User: The target is translation initiation factor IF-1 from an unclassified Helicobacter, and the binder is a nanobody. Residues are numbered sequentially along each chain.
Target sequence: MAKDRREDRENKKKKVKDDVIEIYGKVVEVLPNATFRVGLENDYIVLCHIAGKLRMHYIRILTGDIVKIELTPYSIDKGRITLRYKAEDIQKEPELIEIQKKLDEKYK
Starting nanobody sequence: QVQLVESGGGLVQAGGSLRLSCAASGSIPNPFRVGWYRQAPGKQRELVAAIYLQKIFFYADSVKGRFTLSRDNAKNTVYLQMNSLKPEDTAVYYCNVNGPENYWGQGTQVTVSS

Folding the sequences together gives this model.
């Protein structure tokens, strides 16, 4: 029983994934301790922390950045920033261009 | 003050269908999450299905493929179509709207018999 769990490492990776809601937002405020306020399309502002992966790669998050965040379906009070989009990456995706326009209009 | 009123619950045999409705007494501006929770006797309340930002749908694993969430914005009403019902779906179902304020309905009983 315990020995088979080592052979299921790839399945373990899939089983560890919890349900998450991925949402685009714009960083409206940088806070201490690697936290940020992120504005969403509907005027909702979520308190977010930076994901460990981004921290490990020394990704700087600045006011105005377009980000992707994760929330759990059950708790919407706090989120996790998992991706910061560069301007060049946004220009490659029509959906991101439109989202940036909405967020820039809403959060100046 | 907005009130949420659920309807459409009842007794149904396994394999059957029900459609729950949640009507709001007024307009709720910019809801973040609109959806349905359920609570069976002796269990914790659980999220069943929800719409985030009026466009991102979530369904609990236990109901995926069987339940469908929809909205009628003109009537300020949210629907939960429940197909292929199982006895384990038996619970009180609550409508919830979370945004600037958090609103709950009174609940509607769904009972699925074997």
């Amino acid at each position: 029983m315990a020995k088979d769990r080592r052979e299921d490492r790839e399945n373990k990776k899939k089983k560890v994934k919890d349900d998450v809601i991925e949402i685009y937002g714009k960083v409206v405020e940088v806070l201490p301790n690697a936290t940020f306020r992120v504005g969403l399309e509907n005027d909702y502002i979520v308190l977010c922390h930076i994901a460990g992966k981004l921290r490990m790669h020394y990704i700087r998050i600045l006011t105005g950045d377009i980000v992707k965040i994760e929330l759990t379906p059950y708790s919407i009070d706090k989120g996790r920033i998992t991706l910061r989009y560069k301007a060049e990456d946004i220009q490659k995706e029509p959906e991101l261009i439109e989202i940036q326009k909405k967020l820039d209009e809403k959060y100046k | 003050q907005v009130q949420l009123v659920e309807s459409g619950g009842g007794l149904v045999q396994a394999g059957g269908s029900l459609r729950l409705s949640c009507a709001a007494s007024g307009s709720i501006p910019n809801p973040f999450r609109v959806g349905w929770y359920r609570q069976a006797p002796g269990k914790q309340r659980e999220l069943v299905a929800a719409i985030y930002l009026q466009k991102i749908f979530f369904y609990a694993d236990s109901v995926k493929g069987r339940f469908t969430l929809s909205r009628d914005n003109a009537k300020n009403t949210v629907y939960l179509q429940m197909n292929s019902l199982k006895p384990e779906d038996t619970a009180v179902y609550y409508c919830n709207v979370n945004g600037p304020e958090n609103y709950w309905g009174q609940g509607t009983q769904v009972t699925v018999s074997s």
All structures and binding effects discussed here are computed predictions, not measurements.

User: Take the starting nanobody as the parent sequence. In the first round, CDR2 receives p.Tyr52Met and p.Leu53Ala together. What happens?

Advisor: The pair is predicted to be strongly damaging, so the parent sequence stays unchanged. In the parent, Tyr52 packs on the target's Ile21 and Pro73, and its side chain hydrogen-bonds to the backbone of Pro73. Leu53 packs on the target's Ile23 and Asn42. The variant has no reliably modelled placement, so its new contacts can't be read. One likely factor is that methionine cannot replace tyrosine's polar hydroxyl, while alanine offers less surface than leucine. The two effects cannot be separated.

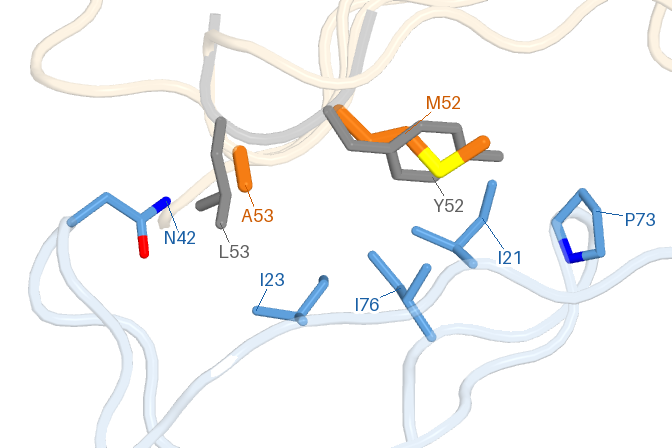
The p.Tyr52Met and p.Leu53Ala variant laid onto the earlier design's pose, with old side chains gray, new ones orange and target Ile21, Ile23, Asn42, Pro73 and Ile76 blue. In every panel, a dashed line is a polar contact in that particular model; some don't hold up in repeat predictions, and the text doesn't count them.

User: What about p.Phe32Arg, a single mutation in CDR1?

Advisor: Predicted affinity is much lower, and Phe32 stays. This phenylalanine packs on a largely nonpolar group of target residues: Ile23, Leu40, Tyr44, Leu71 and Ile76. The model gives no trustworthy position for Arg32. A positive charge probably suits such a greasy pocket poorly.

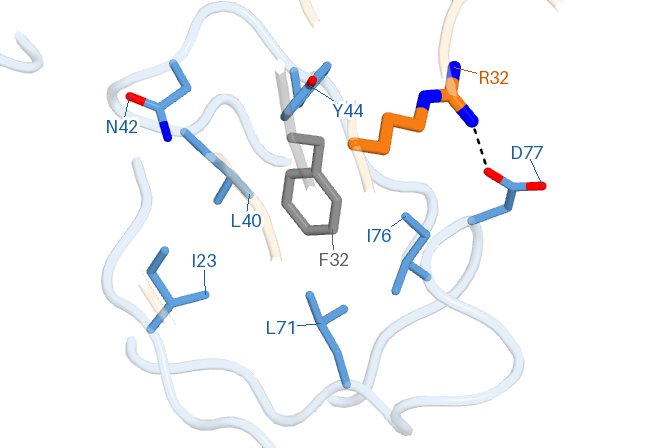
Close-up of p.Phe32Arg with target Ile23, Leu40, Asn42, Tyr44, Leu71, Ile76 and Asp77.

User: The next mutation is p.Leu53Tyr, again in CDR2. Does a larger, aromatic side chain work there?

Advisor: No, it is predicted to be highly damaging. Leu53 in the parent sequence touches the target's Ile23 and Asn42, whereas the prediction leaves Tyr53 without a dependable pose. Tyrosine is bulkier than leucine and carries a polar hydroxyl, so it may fit badly in the space leucine occupies. Leu53 is retained.

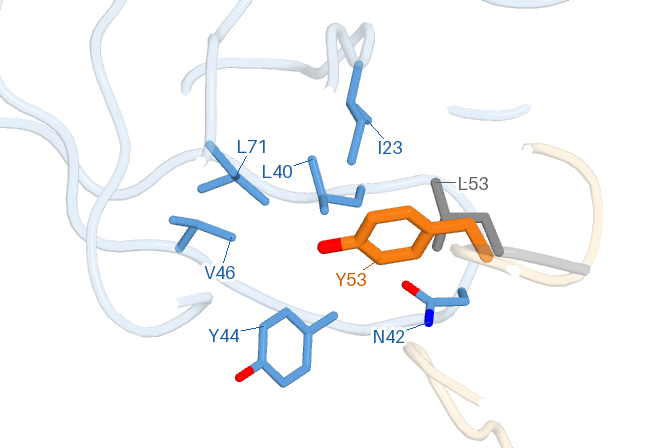
The p.Leu53Tyr variant laid onto the earlier design's pose, with target Ile23, Leu40, Asn42, Tyr44, Val46 and Leu71.

User: Now p.Arg33Thr in CDR1 is combined with p.Tyr52Ile in CDR2. How does the pair fare?

Advisor: It is predicted to be severely damaging, and neither mutation is kept. Both original side chains hydrogen-bond to the backbone of the target's Pro73, and Tyr52 also packs on Ile21 and Pro73. The variant's interface cannot be modelled with confidence. Threonine is shorter than arginine and uncharged, and isoleucine has no polar group, so losing both hydrogen bonds is a plausible cause. The round cannot say which change matters more.

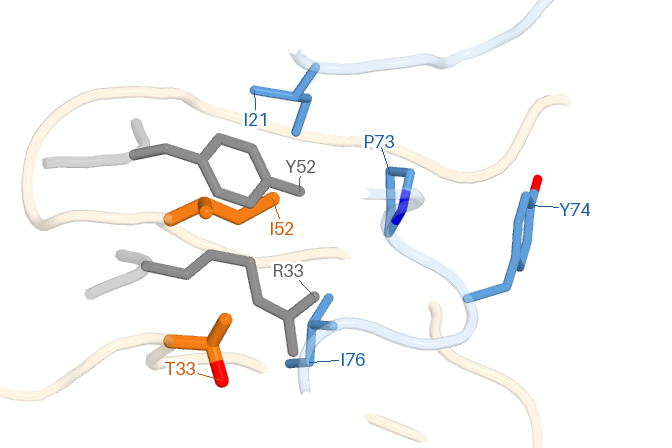
Close-up of p.Arg33Thr and p.Tyr52Ile with target Ile21, Pro73, Tyr74 and Ile76.

User: This round joins p.Phe58Tyr in CDR2 with p.Asn98Lys in CDR3. What is the outcome?

Advisor: The combination is predicted to be advantageous, and both mutations enter the parent sequence. Phe58 already packs on the target's Asp19, Ile21 and Pro73; Tyr58 keeps those contacts and adds a hydrogen bond to Asp19. Lys98 still packs on Ile76, as Asn98 did. Elsewhere, Arg33 gains a hydrogen bond to the backbone of target Tyr74, Tyr37 packs on that residue, and the backbone of Leu47 hydrogen-bonds to it. Tyrosine's hydroxyl probably helps by giving acidic Asp19 a polar partner, but the two mutations are not tested apart.

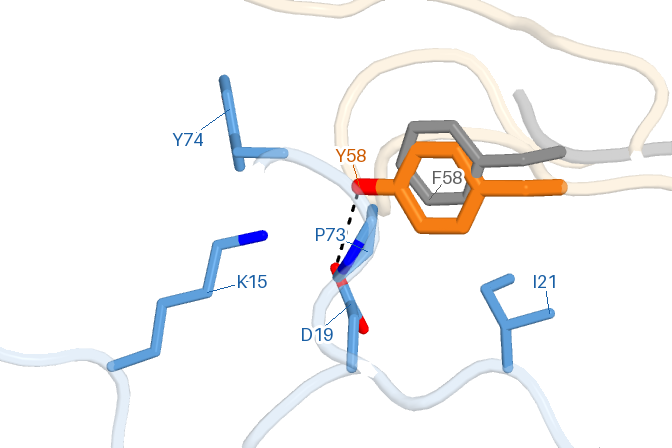
Close-up of p.Phe58Tyr with target Lys15, Asp19, Ile21, Pro73 and Tyr74.

User: With Tyr58 and Lys98 in place, what do p.Pro31Ala in CDR1 and p.Gln54Gly in CDR2 do together?

Advisor: They are predicted to be strongly damaging, and the parent sequence is unchanged. Pro31 makes a backbone hydrogen bond to the target's Asn42, while Gln54 has no steady target contact. No credible pose emerges for the variant, so the contacts alone don't explain the size of the loss or divide it between the two positions.

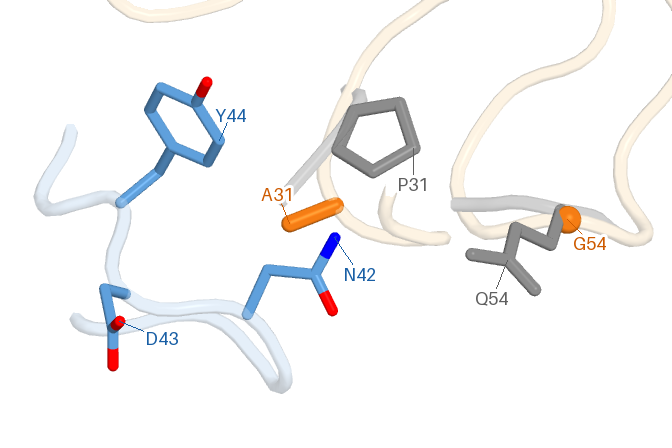
The p.Pro31Ala and p.Gln54Gly variant laid onto the earlier design's pose, with target Asn42, Asp43 and Tyr44.

User: Suppose p.Pro31Ala is paired instead with p.Asn102Glu in CDR3?

Advisor: Predicted affinity again falls sharply, so both original residues remain. Asn102 has no steady contact with the target, and Pro31 contributes its backbone hydrogen bond to target Asn42. Where Ala31 and Glu102 would sit is uncertain in the model. The contacts offer no clear reason for the drop, and this pair cannot assign it to either mutation.

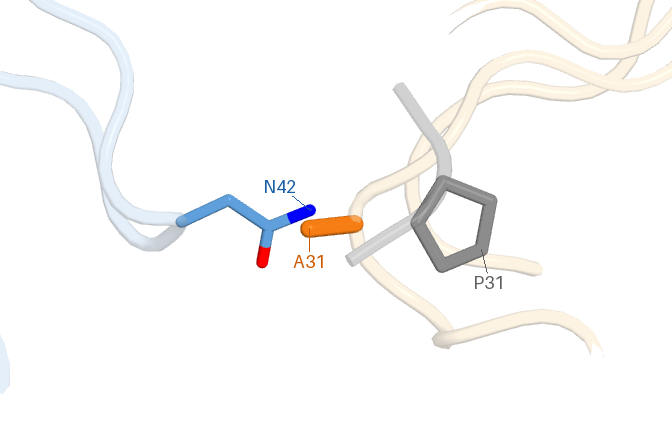
The p.Pro31Ala mutation laid onto the earlier design's pose, with target Asn42.

User: What does p.Pro31Ala do alone?

Advisor: By itself it is predicted to be highly damaging, so Pro31 stays. This isolates the proline: its replacement is enough for a large loss in this parent sequence. The original hydrogen bond to target Asn42 comes from the backbone, which alanine also has, so a missing side-chain contact is not the explanation. Proline's ring restricts the backbone more than alanine does, and losing that restraint may matter, but the variant's pose is too uncertain to show it.

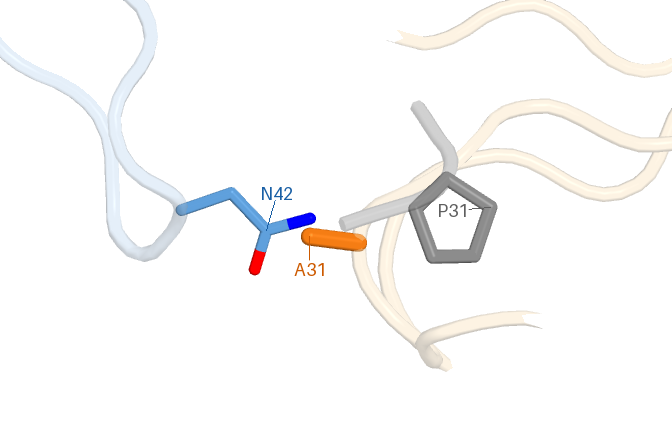
The p.Pro31Ala variant laid onto the earlier design's pose, with target Asn42.

User: How about p.Pro31Leu in CDR1 together with p.Gly99Thr in CDR3?

Advisor: The pair is predicted to be severely damaging and is dropped. Pro31 and Gly99 make backbone hydrogen bonds to the target's Asn42 and Tyr44, respectively. In the variant, Leu31 and Thr99 have only marginal contact with those residues. Ile56 gains packing on target Ile21, but Arg33 loses its hydrogen bond to the backbone of Tyr74, Tyr37 no longer packs on Tyr74, and Tyr58 loses its hydrogen bond to Asp19. Both new side chains are bulkier than the originals, which may disturb the close approach, though their shares are unknown.

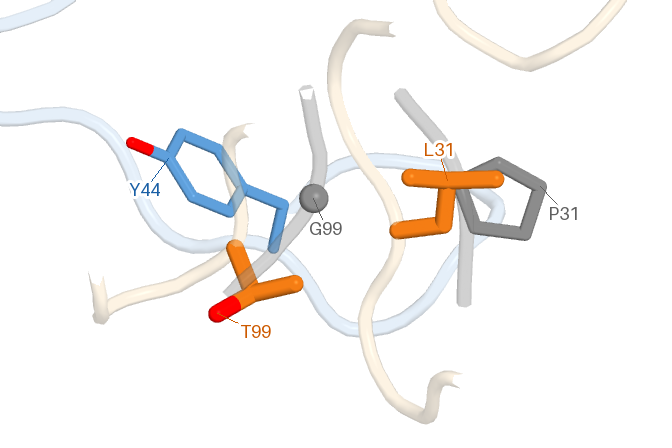
Close-up of p.Pro31Leu and p.Gly99Thr with target Tyr44.

User: And p.Pro31Val as a single mutation?

Advisor: It too is predicted to be strongly damaging, leaving the parent sequence as it is. Pro31's backbone hydrogen bond to target Asn42 is the only contact at stake, and the prediction cannot place Val31 securely. Valine is nonpolar like proline, so nonpolar character alone is evidently not enough here.

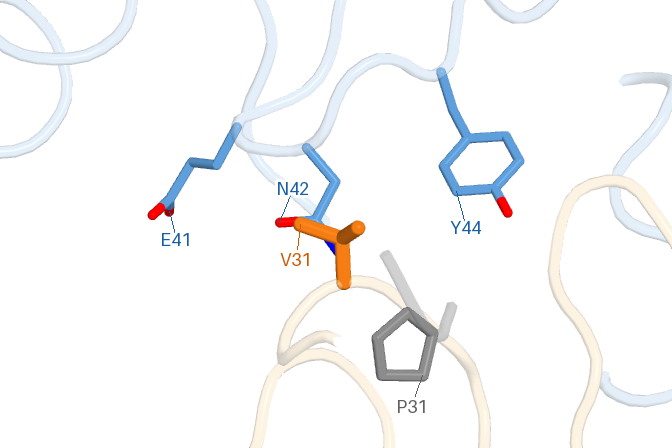
The p.Pro31Val variant laid onto the earlier design's pose, with target Glu41, Asn42 and Tyr44.

User: In CDR3, what is the effect of p.Gly99Phe?

Advisor: Predicted affinity drops heavily, and Gly99 is kept. The glycine's backbone hydrogen-bonds to the target's Tyr44; Phe99 makes no lasting contact with the target at all. Glycine has no side chain, so the large aromatic ring probably prevents the backbone from coming as close.

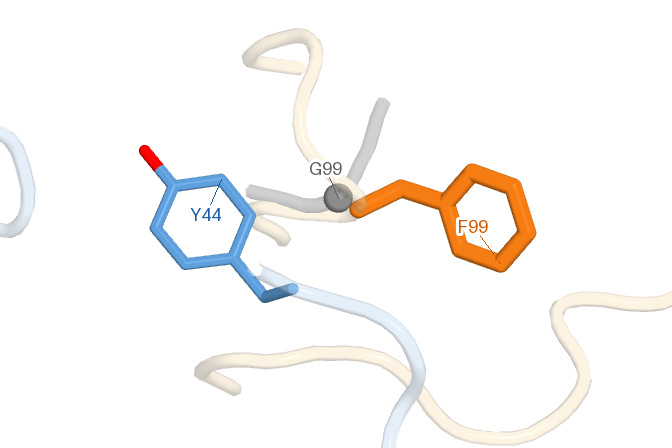
Close-up of p.Gly99Phe with target Tyr44.

User: Returning to CDR1, what does p.Phe32Asp do?

Advisor: It is predicted to be very damaging, so the phenylalanine remains. Phe32 still packs on target Ile23, Leu40, Tyr44, Leu71 and Ile76 in this parent sequence, while Asp32 has no well-defined modelled position. Aspartate is small and negatively charged, a likely mismatch for these mostly nonpolar neighbours.

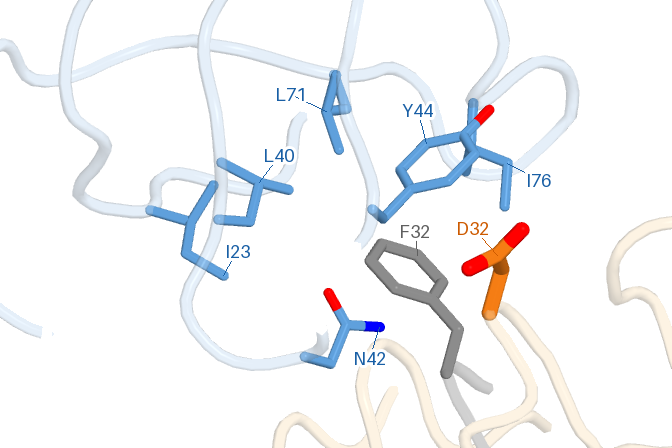
Close-up of p.Phe32Asp with target Ile23, Leu40, Asn42, Tyr44, Leu71 and Ile76.

User: What if p.Leu53Ser in CDR2 accompanies p.Gly99Phe in CDR3?

Advisor: Together they are predicted to be severely damaging, and neither is carried forward. Ser53 only grazes the target's Ile23 and Asn42, where Leu53 packed, and Phe99 has slight contact with Tyr44 in place of Gly99's backbone hydrogen bond. Arg33 and Tyr37 also lose their contacts with Tyr74, as does Tyr58 its hydrogen bond to Asp19. Serine's small, polar side chain may add to the harm, but p.Gly99Phe is already strongly damaging alone, so serine's own effect stays unknown.

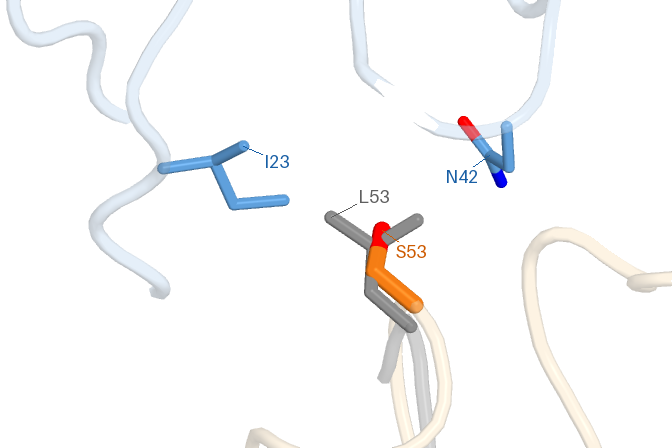
Close-up of p.Leu53Ser with target Ile23 and Asn42.

User: Now p.Tyr52Leu in CDR2, tested alone. What is predicted?

Advisor: This mutation is predicted to be advantageous, and Leu52 joins Tyr58 and Lys98 in the parent sequence. Tyr52 packed on the target's Ile21 and Pro73 and hydrogen-bonded to the backbone of Pro73. Leu52 gives up that hydrogen bond and packs on Pro73 and Ile76, a reasonable match for a nonpolar side chain. The whole pose shifts as well. The backbone of Pro31 now hydrogen-bonds to Tyr44, and that of Leu53 to Asn42. Phe32 gains packing on Asp77 but loses Ile23, Leu40 and Leu71. The gain therefore can't be pinned on one contact.

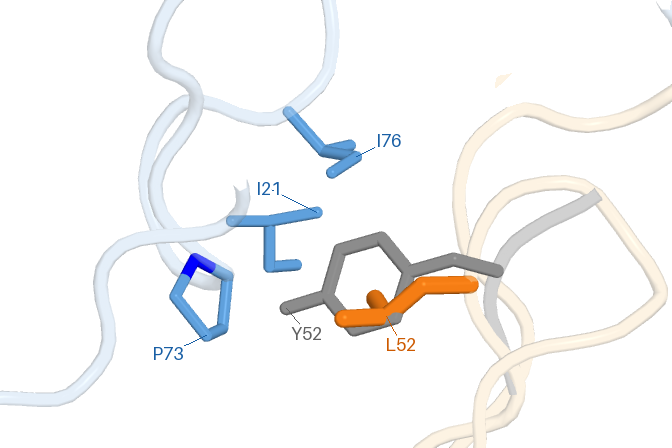
Close-up of p.Tyr52Leu, the old binder laid onto the new pose, with target Ile21, Pro73 and Ile76.

User: In this updated parent sequence, what do p.Arg33Leu in CDR1 and p.Tyr58Thr in CDR2 do together?

Advisor: They are predicted to be strongly damaging and are not kept. Arg33's side chain hydrogen-bonds to the backbone of the target's Pro73 and Tyr74; Tyr58 hydrogen-bonds to Asp19 and packs on Asp19 and Pro73. The variant's binding mode is unresolved. Leucine cannot make arginine's polar contacts, and threonine lacks tyrosine's aromatic ring, so both changes may contribute.

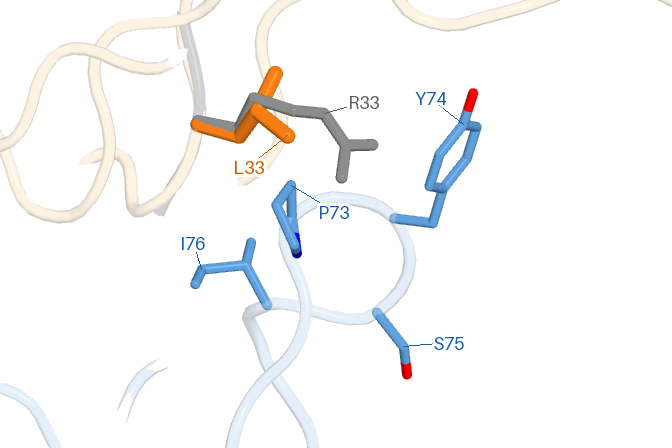
The p.Arg33Leu mutation laid onto the earlier design's pose, with target Pro73, Tyr74, Ser75 and Ile76.

User: What about p.Pro29Ser and p.Pro31Ala, both in CDR1?

Advisor: Predicted affinity is far lower, and both prolines stay. Ala31 nevertheless keeps the backbone hydrogen bond to target Tyr44. Ser29 makes only fleeting contact with Tyr44, where Pro29 had no steady contact. Ile56 gains packing on Ile21, while Asn30 loses its packing on Tyr44. These modest changes do not account for so large a loss.

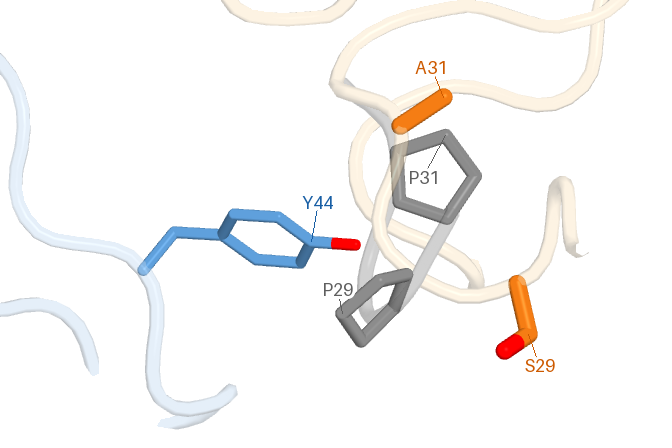
Close-up of p.Pro29Ser and p.Pro31Ala with target Tyr44.

User: Does p.Phe32Leu in CDR1 with p.Gln54Gly in CDR2 behave differently?

Advisor: The pair is predicted to be damaging, though less drastically than the charged replacements at position 32 were in earlier parent sequences. Leu32 preserves the packing on target Tyr44, Ile76 and Asp77. Gln54, which in this pose hydrogen-bonds to and packs on Tyr44, becomes a glycine with little contact there. Leu52 gains packing on Ile21. Glycine's missing side chain is a plausible source of the loss, but leucine's lack of an aromatic ring could also count. The parent sequence keeps Phe32 and Gln54.

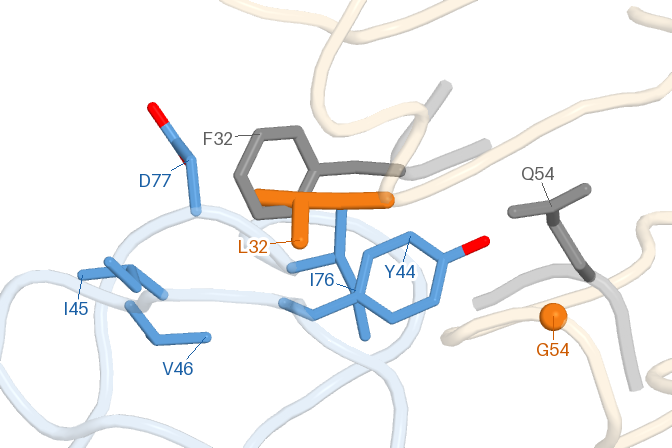
Close-up of p.Phe32Leu and p.Gln54Gly with target Tyr44, Ile45, Val46, Ile76 and Asp77.

User: And p.Pro31Ala in CDR1 with p.Phe57Ala in CDR2?

Advisor: Predicted affinity is lower, without the drastic fall seen for p.Pro31Ala alone in the earlier parent sequence. Ala31 retains the backbone hydrogen bond to target Tyr44, and position 57 has no steady target contact before or after. Gln54 loses its hydrogen bond to Tyr44, which may contribute, but the contacts explain the result only partly. Neither mutation is accepted.

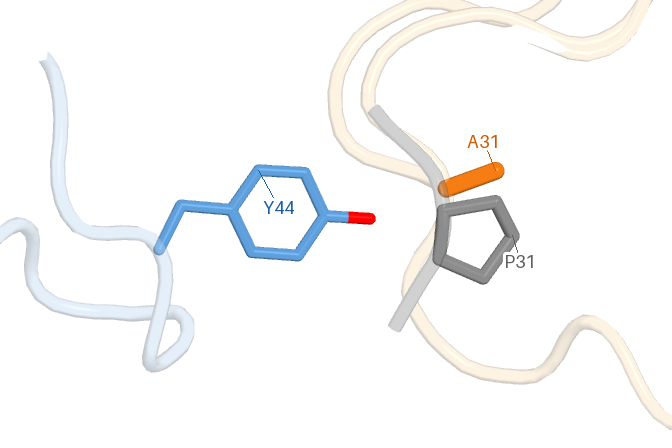
Close-up of p.Pro31Ala with target Tyr44.

User: Which sequence is best overall, and what does this target want from a binder?

Advisor: The best is the parent sequence carrying p.Tyr52Leu, p.Phe58Tyr and p.Asn98Lys, with predicted affinity much higher than that of the starting nanobody.
Final nanobody sequence: QVQLVESGGGLVQAGGSLRLSCAASGSIPNPFRVGWYRQAPGKQRELVAAILLQKIFYYADSVKGRFTLSRDNAKNTVYLQMNSLKPEDTAVYYCNVKGPENYWGQGTQVTVSS

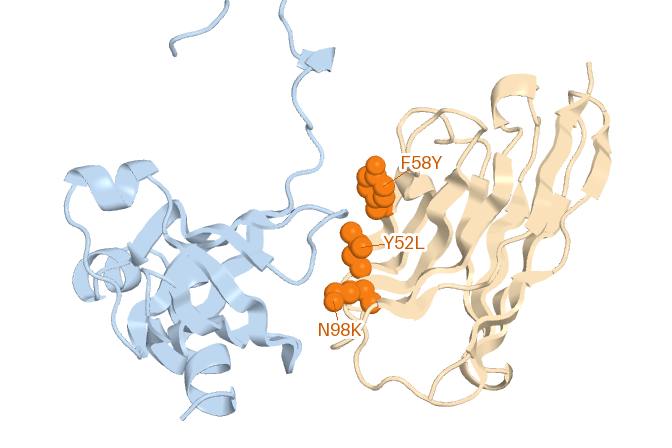
The whole final complex, with the target pale blue, the binder pale orange and the side chains that differ from the start shown as orange spheres.

Advisor: The predictions favor a nonpolar centre ringed by polar contacts. At position 32, they favor phenylalanine, which packs on the target's Tyr44, Ile76 and Asp77 in the final pose; either charge is strongly damaging in the earlier ones. Leucine keeps the contacts, but is tested only alongside p.Gln54Gly. At position 53, leucine is favored: tyrosine fails alone, while alanine and serine fail only in combinations.

Position 52 depends on its surroundings. Leucine is advantageous alone, packing on Pro73 and Ile76, whereas methionine and isoleucine appear only in damaging pairs, so neither is ruled out.

Around this centre, the predictions support keeping Arg33, whose side chain hydrogen-bonds to the backbone of Pro73 and Tyr74, though it is never tested alone. Tyr58 suits Asp19 by combining an aromatic ring with a hydroxyl. Lys98 forms a salt bridge with Asp77 in the final model, a sensible pairing of opposite charges. Since Tyr58 and Lys98 arrive together, their separate benefits are unknown. Gln54 is worth keeping for its contacts with Tyr44, with similar doubt.

The loops also need the right backbone. Every replacement of Pro31 accompanies a loss, and alanine and valine are strongly damaging alone in the earlier parent sequence, for reasons the contacts leave open. Gly99 is best left without a side chain: phenylalanine is strongly damaging alone, and threonine fails in a pair. The main things to avoid are charge at position 32, bulk at position 99 and casual substitution of Pro31.